Side-chain changes in a nanobody against a glutamyl-tRNA reductase dimerisation domain-containing protein

The surface covered by this nanobody is largely helical and mixes hydrophobic side chains with polar and charged ones. It belongs to a tetrapyrrole biosynthesis glutamyl-tRNA reductase dimerisation domain-containing protein from the TACK group of archaea. All structures and binding effects described here come from computation, not experiment.

Target sequence, possibly one domain of the protein: MLIIQCISVQQTLLKEIEESRTWIDREKEETTYKRDLQKRIELINWVLENMKNPDIQPCPLIESKMNEIIDKINQTDSILKADKLHSELRILDWILYQVCINEK

Starting nanobody: EVQLVESGGGLVQPGGSLRLSCAASGFSFRFSVIAWFRQAPGKEREGVSGINTRDGSTYYADSVKGRFTISSDNAKNTVYLQMNSLRPEDTAVYYCARAIYRSRGDLVESLYDYWGKGTLVTVSS

Numbering is sequential along each chain. Every change is in the nanobody, whose binding loops are CDR1, CDR2 and CDR3. Each candidate is built from and compared with the baseline, the best design so far.

Q: Phe31 in CDR1 rests against the target's Glu63, Met66, Ile70 and Leu96. What does p.Phe31Ile do?

A: Predicted binding is reduced, and the nanobody has no reliable modelled position. Isoleucine is hydrophobic too, but its shorter, branched side chain probably cannot cover the same patch as a flat ring.

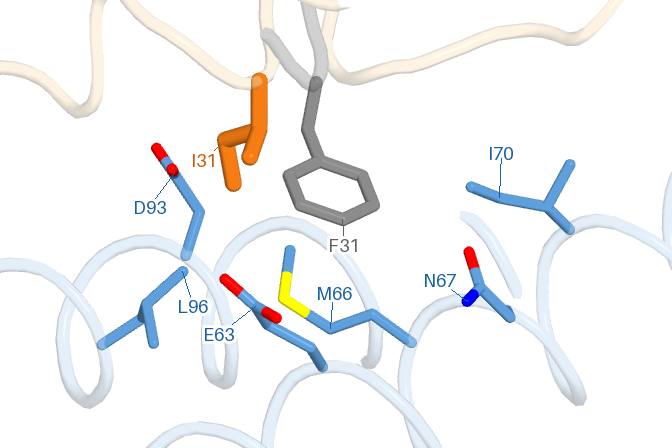
The p.Phe31Ile change near Glu63, Met66, Ile70 and Leu96, with the old side chain in gray, the new one in orange and target residues in blue. Only one of the repeated predictions is pictured each time, with dashes for its possible hydrogen bonds; some don't hold up in repeat predictions, and the text doesn't count them.

Q: Ser103 in CDR3 only grazes the target's Ile73, Asn74 and His86. How does p.Ser103Lys fare?

A: It is predicted to be beneficial. Lysine lies along the target's Ile73 and Asn74 and hydrogen-bonds to the backbone of Asn74 and Thr76. Its length probably brings an amino group to carbonyl oxygens beyond serine's reach. Lys103 joins the baseline.

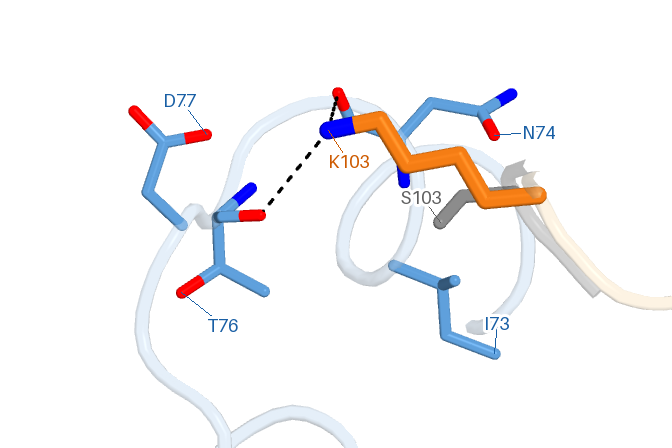
The p.Ser103Lys change beside target residues Ile73, Asn74, Thr76 and Asp77.

Q: Ser28 in CDR1 hydrogen-bonds to the target's Asp93. What follows from p.Ser28Tyr?

A: Predicted binding is essentially unchanged, and serine stays. Tyrosine merely brushes Asp93, which suggests that the serine side chain's hydrogen bond is dispensable here.

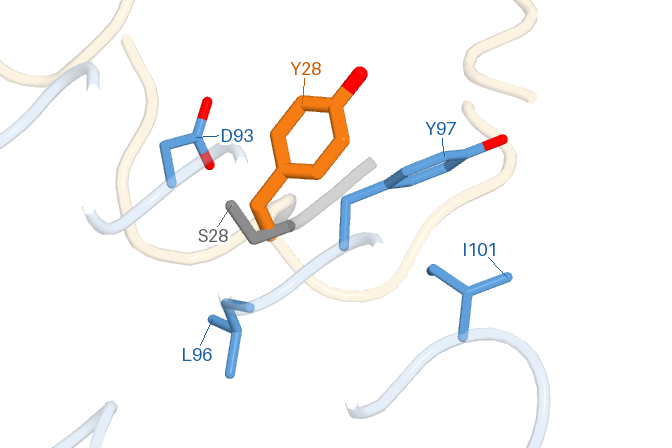
The p.Ser28Tyr change with target residues Asp93, Leu96, Tyr97 and Ile101.

Q: Leu111 in CDR3 has no consistent contact with the target. What is the effect of p.Leu111Tyr?

A: It is predicted to be about neutral and is not kept. Tyrosine makes no lasting contact either, so the position probably lies outside the interface. Elsewhere, the nanobody's Ile100 and Arg102 gain contacts while Phe31 loses some.

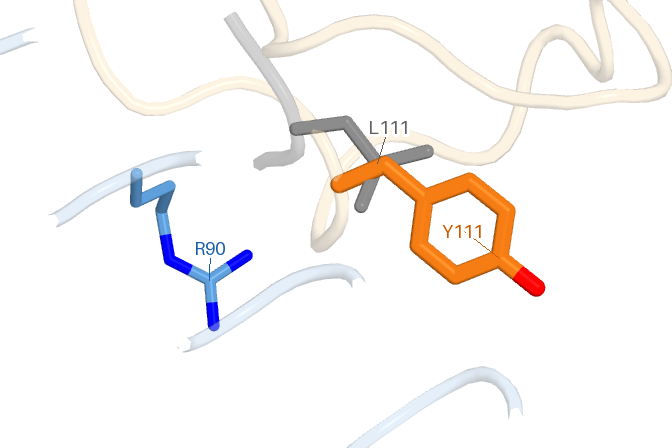
The p.Leu111Tyr change shown with the target's Arg90.

Q: In the baseline, Phe31 touches the target's Glu63, Met66, Asn67, Ile70 and Leu96. What happens with p.Phe31Gln?

A: Predicted affinity is much lower, and no dependable binding arrangement emerges. A flexible, polar amide is probably a poor cover for the methionine, isoleucine and leucine beneath the ring.

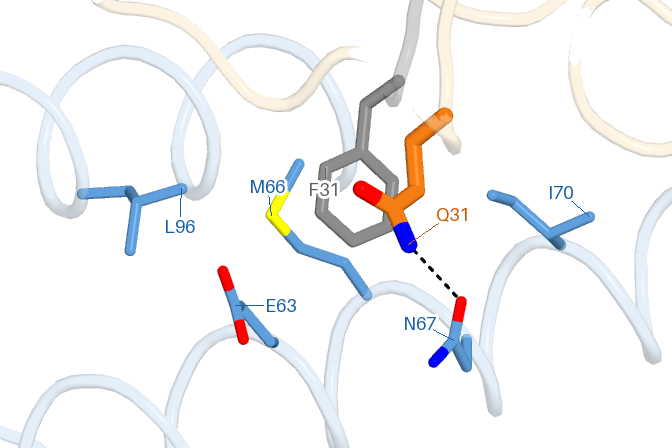
The p.Phe31Gln change among target residues Glu63, Met66, Asn67, Ile70 and Leu96.

Q: The patch under Phe31 includes the target's acidic Glu63 as well as hydrophobic residues. How does p.Phe31Arg compare?

A: This candidate is expected to be a far weaker binder. Arginine retains only the target's Met66 and forms no salt bridge with Glu63. Contacts gained elsewhere apparently cannot make up for the lost ring.

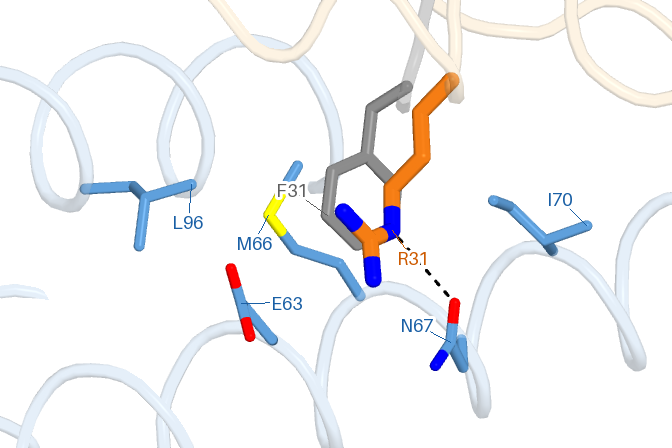
The p.Phe31Arg change among target residues Glu63, Met66, Asn67, Ile70 and Leu96.

Q: Lys103 contacts the target's Ile73 and Asn74 and bonds to the backbone of Asn74 and Thr76. What does p.Lys103Phe bring?

A: It is predicted to diminish binding. Phenylalanine leans on Asn74 alone and cannot donate side-chain hydrogen bonds, so bulk seems no substitute for lysine's polar tip.

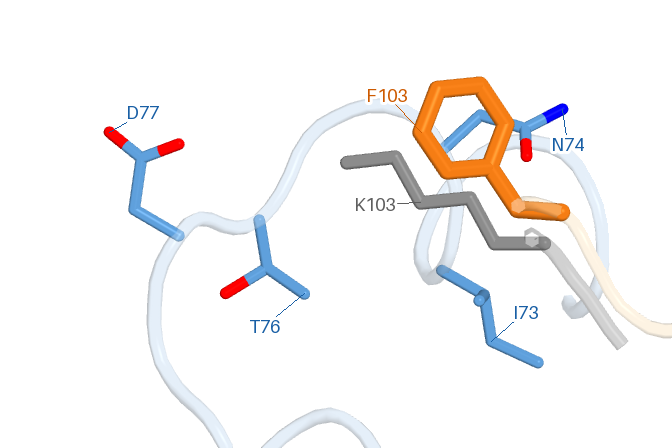
The p.Lys103Phe change beside target residues Ile73, Asn74, Thr76 and Asp77.

Q: Phe27 in CDR1 skims the target's Ile101. Arg54 in CDR2 bonds to the target's Asn67 and touches Ile70, while Tyr101 in CDR3 touches Ile70 and Leu89 and bonds to Asn74. What do p.Phe27Leu, p.Arg54Asp and p.Tyr101Leu do together?

A: Predicted binding is sharply reduced, with no trustworthy placement of the nanobody. Losing tyrosine's ring and hydroxyl could matter, as could placing an aspartate near a hydrophobic residue, but the effects cannot be separated.

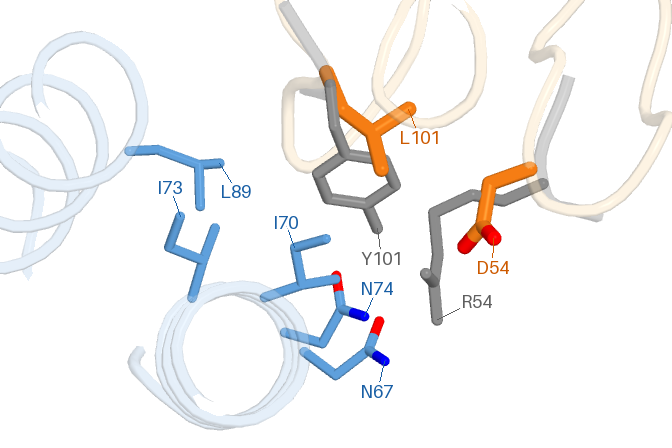
The p.Tyr101Leu and p.Arg54Asp changes with target residues Asn67, Ile70, Ile73, Asn74 and Leu89.

Q: Ile100 in CDR3 sits against the target's Leu89 and Asp93. What is expected of p.Ile100Arg?

A: It is predicted to be strongly deleterious, and the modelled complex becomes uncertain. Although Asp93 offers an opposite charge, arginine may be too long and polar for this spot, which is also near the target's positive Arg90.

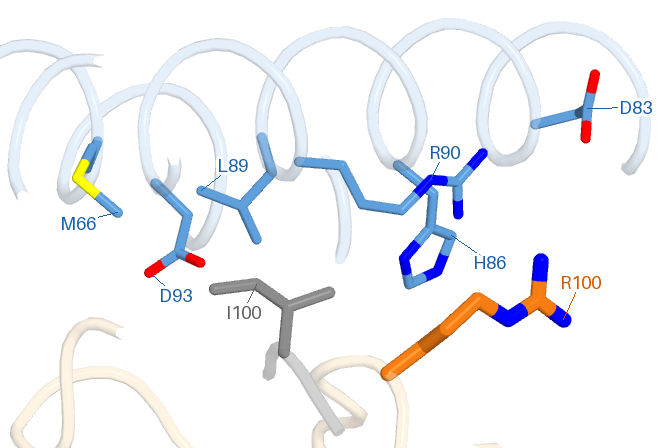
The p.Ile100Arg change with target residues including His86, Leu89, Arg90 and Asp93.

Q: Lys103 reaches the target's Ile73, Asn74 and Thr76. What comes of p.Lys103Gly?

A: Predicted affinity is lower. Glycine makes only a faint contact with Asn74, again suggesting that lysine's reach and hydrogen bonds are what count here.

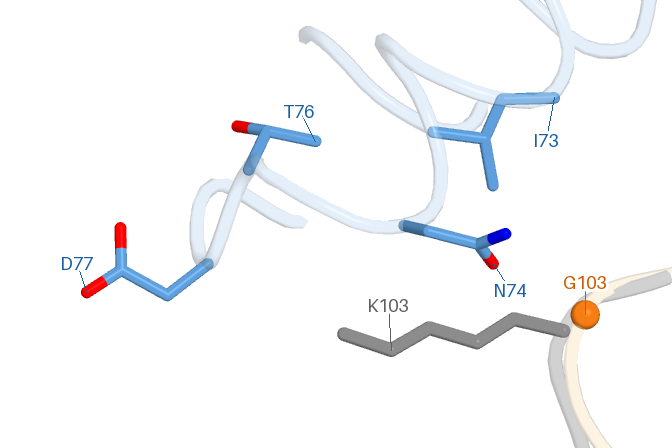
The p.Lys103Gly change beside target residues Ile73, Asn74, Thr76 and Asp77.

Q: Ser28 hydrogen-bonds to the target's Asp93, Arg98 in CDR3 forms a salt bridge with it, and Tyr101 engages the target's Ile70, Asn74 and Leu89. How do p.Ser28Thr, p.Arg98His and p.Tyr101Arg fare together?

A: The result is expected to be a much weaker binder, and its position on the target is unresolved. Both combinations that replace Tyr101 fare poorly, which hints at its importance, though neither isolates it.

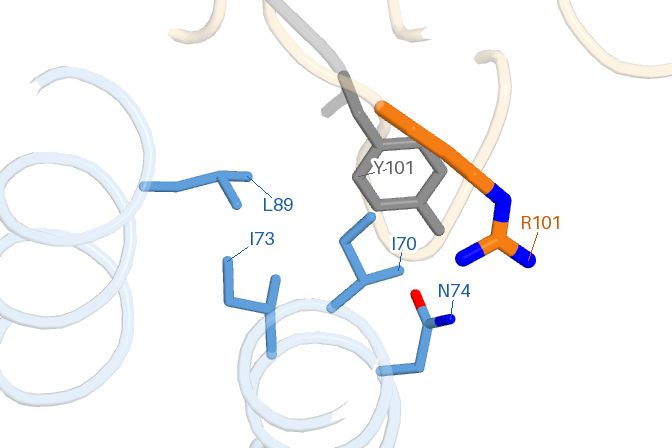
The p.Tyr101Arg change with target residues Ile70, Ile73, Asn74 and Leu89.

Q: Arg102 in CDR3 lies against the target's His86, close to the like charge of Arg90. What does p.Arg102Asn do?

A: Predicted binding is reduced. Asparagine holds no regular contact with the target, although the nanobody's Tyr101 gains some. Reaching His86 is probably worth more than relieving the charge repulsion.

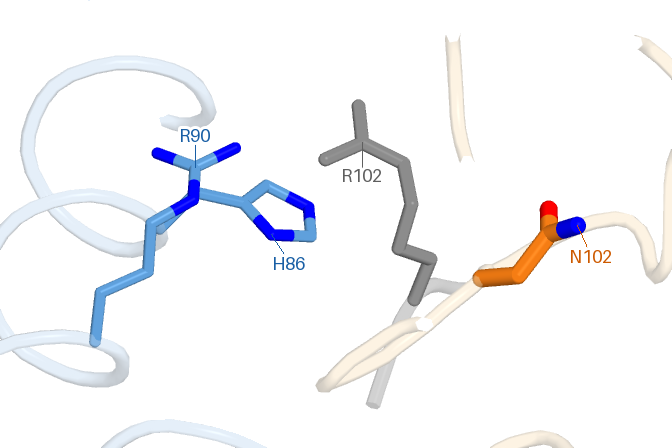
The p.Arg102Asn change with the target's His86 and Arg90.

Q: Phe31 spans the target's Glu63, Met66, Asn67, Ile70 and Leu96. What is the effect of p.Phe31Tyr?

A: It is predicted to boost binding. Tyrosine still covers Met66, Ile70 and Leu96 and adds a hydrogen bond to Glu63. It probably succeeds by preserving the aromatic ring while offering a hydroxyl to the patch's polar edge. The nanobody's Ser28 and Ile100 also gain contacts. Tyr31 enters the baseline.

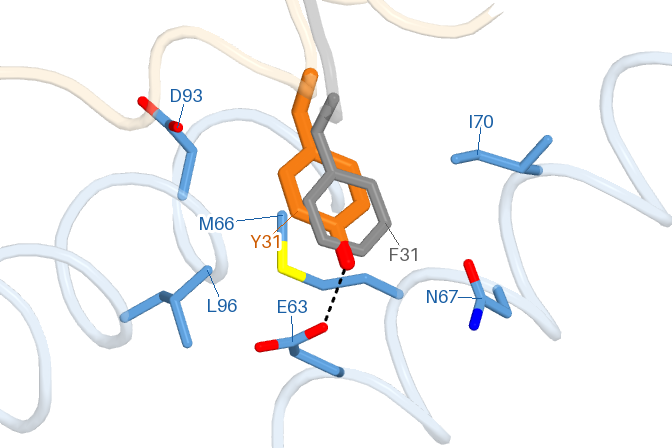
The p.Phe31Tyr change with target residues including Glu63, Met66, Ile70 and Leu96.

Q: Ile100 now touches the target's His86, Leu89, Arg90 and Asp93. How does p.Ile100Val compare?

A: Predicted affinity is far lower. Valine keeps these contacts except His86, and the nanobody's Ser28 loses its backbone hydrogen bond to Asp93. The site may require a close hydrophobic fit, though these modest differences do not fully explain so large a drop.

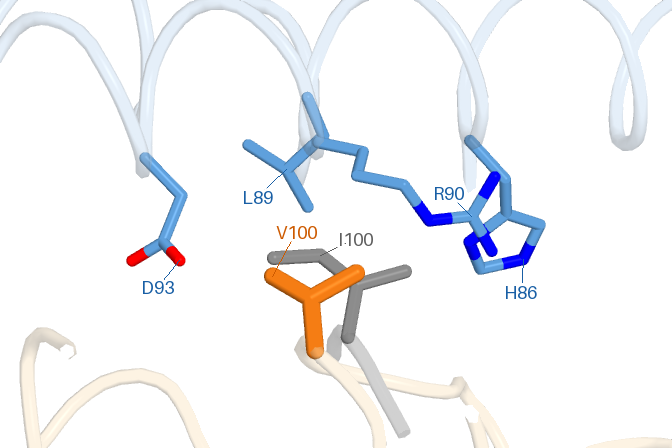
The p.Ile100Val change among target residues His86, Leu89, Arg90 and Asp93.

Q: Phe27 lightly touches the target's Asp93 and Tyr97. What follows from p.Phe27Tyr?

A: The change is predicted to be deleterious. Tyrosine meets the target's Leu96 and Lys104, but Ser28 loses its backbone bond to Asp93 and the nanobody's Ile100 loses contact with His86. The new contacts may come at the price of shifting the nanobody.

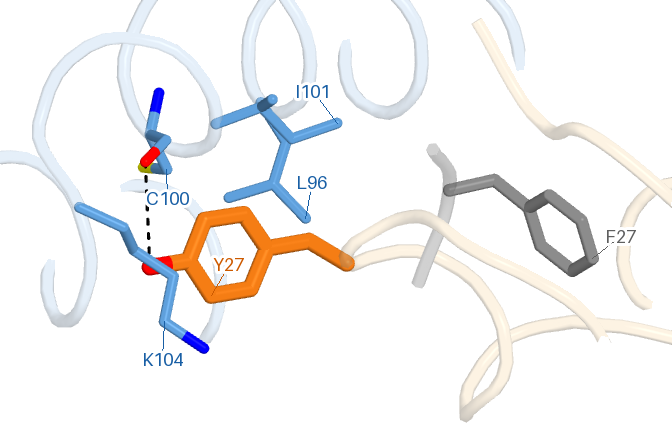
The p.Phe27Tyr change with target residues Leu96, Cys100, Ile101 and Lys104, the old binder overlaid on the new pose.

Q: Arg30 in CDR1 forms a salt bridge with the target's Glu63, and Arg98 forms one with Asp93. Arg54 bonds to the target's Asn67 and touches Ile70. What do p.Arg30Lys, p.Arg54Phe and p.Arg98Tyr do together?

A: Predicted binding is improved, and all three enter the baseline. Lys30 preserves the bridge to Glu63, Phe54 rests on Ile70 without bonding to Asn67, and Tyr98 hardly reaches Asp93. A ring may suit Ile70, but no single change can be credited. Neither lost polar interaction appears essential in this combination.

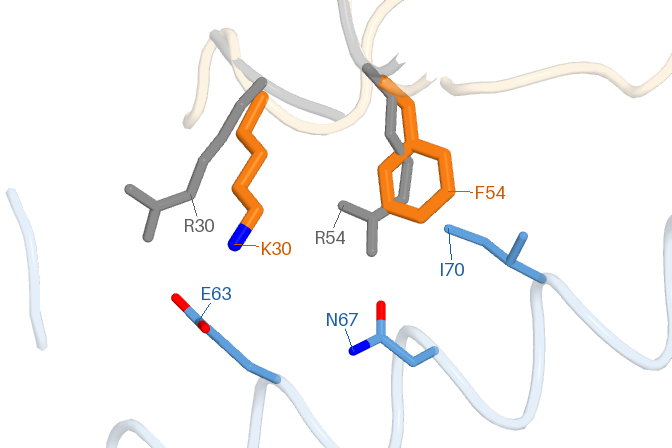
The p.Arg54Phe and p.Arg30Lys changes with target residues Glu63, Asn67 and Ile70.

Q: Ser28 now hydrogen-bonds to the target's Asp93 through both backbone and side chain. What happens with p.Ser28Pro?

A: This candidate is expected to be a weaker binder. Proline touches the target's Asp93, Leu96, Tyr97 and Ile101 but makes neither bond. Since tyrosine is tolerated here in an earlier baseline, proline's missing backbone NH or its rigidity is the likelier cause.

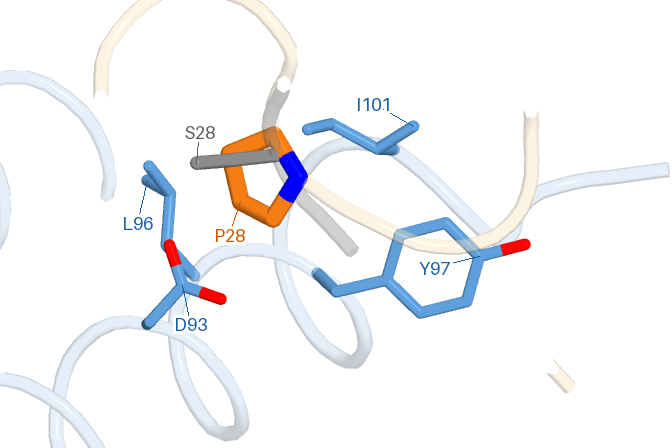
The p.Ser28Pro change with target residues Asp93, Leu96, Tyr97 and Ile101.

The best design overall carries p.Arg30Lys, p.Phe31Tyr, p.Arg54Phe, p.Arg98Tyr and p.Ser103Lys. Its predicted binding is greatly improved over the start, and its interface is modelled with confidence.

Final nanobody: EVQLVESGGGLVQPGGSLRLSCAASGFSFKYSVIAWFRQAPGKEREGVSGINTFDGSTYYADSVKGRFTISSDNAKNTVYLQMNSLRPEDTAVYYCAYAIYRKRGDLVESLYDYWGKGTLVTVSS

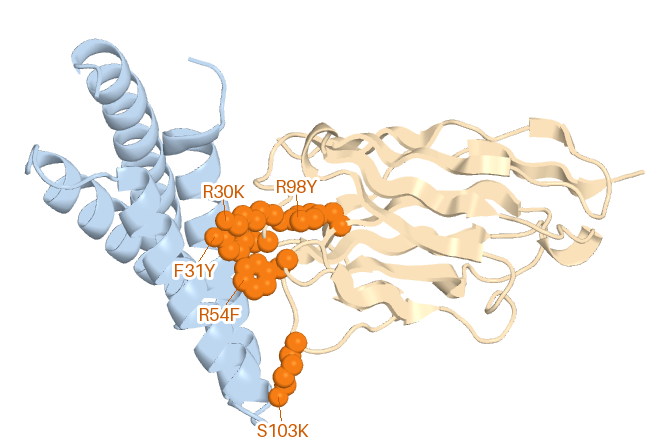
The whole final complex, with the target in pale blue, the nanobody in pale orange and side chains that differ from the start as orange spheres.

The predictions favor an aromatic ring at nanobody position 31, over the target's Met66, Ile70 and Leu96. Tyrosine does best, although its hydrogen bond to Glu63 is absent from the final model. They also favor isoleucine at position 100, against the target's Leu89, Arg90 and Asp93, and a long arginine at 102 to reach His86. Lysine at 103 bonds to the target's backbone at Asn74 and Thr76 and, in the final model, forms a salt bridge with Asp77.

Other supporting contacts are less directly tested. The nanobody's Tyr101 spans the target's Ile70, Ile73, Asn74 and Leu89, its Phe54 covers Ile70, its Lys30 pairs with Glu63, and its Ser28 bonds to Asp93.

The predictions disfavor non-aromatic residues at nanobody position 31, valine or arginine at 100, asparagine at 102, phenylalanine or glycine at 103, tyrosine at 27 and proline at 28. Close fit appears to matter most on this surface, and an opposite charge nearby is not enough to justify replacing a well-seated hydrophobic side chain.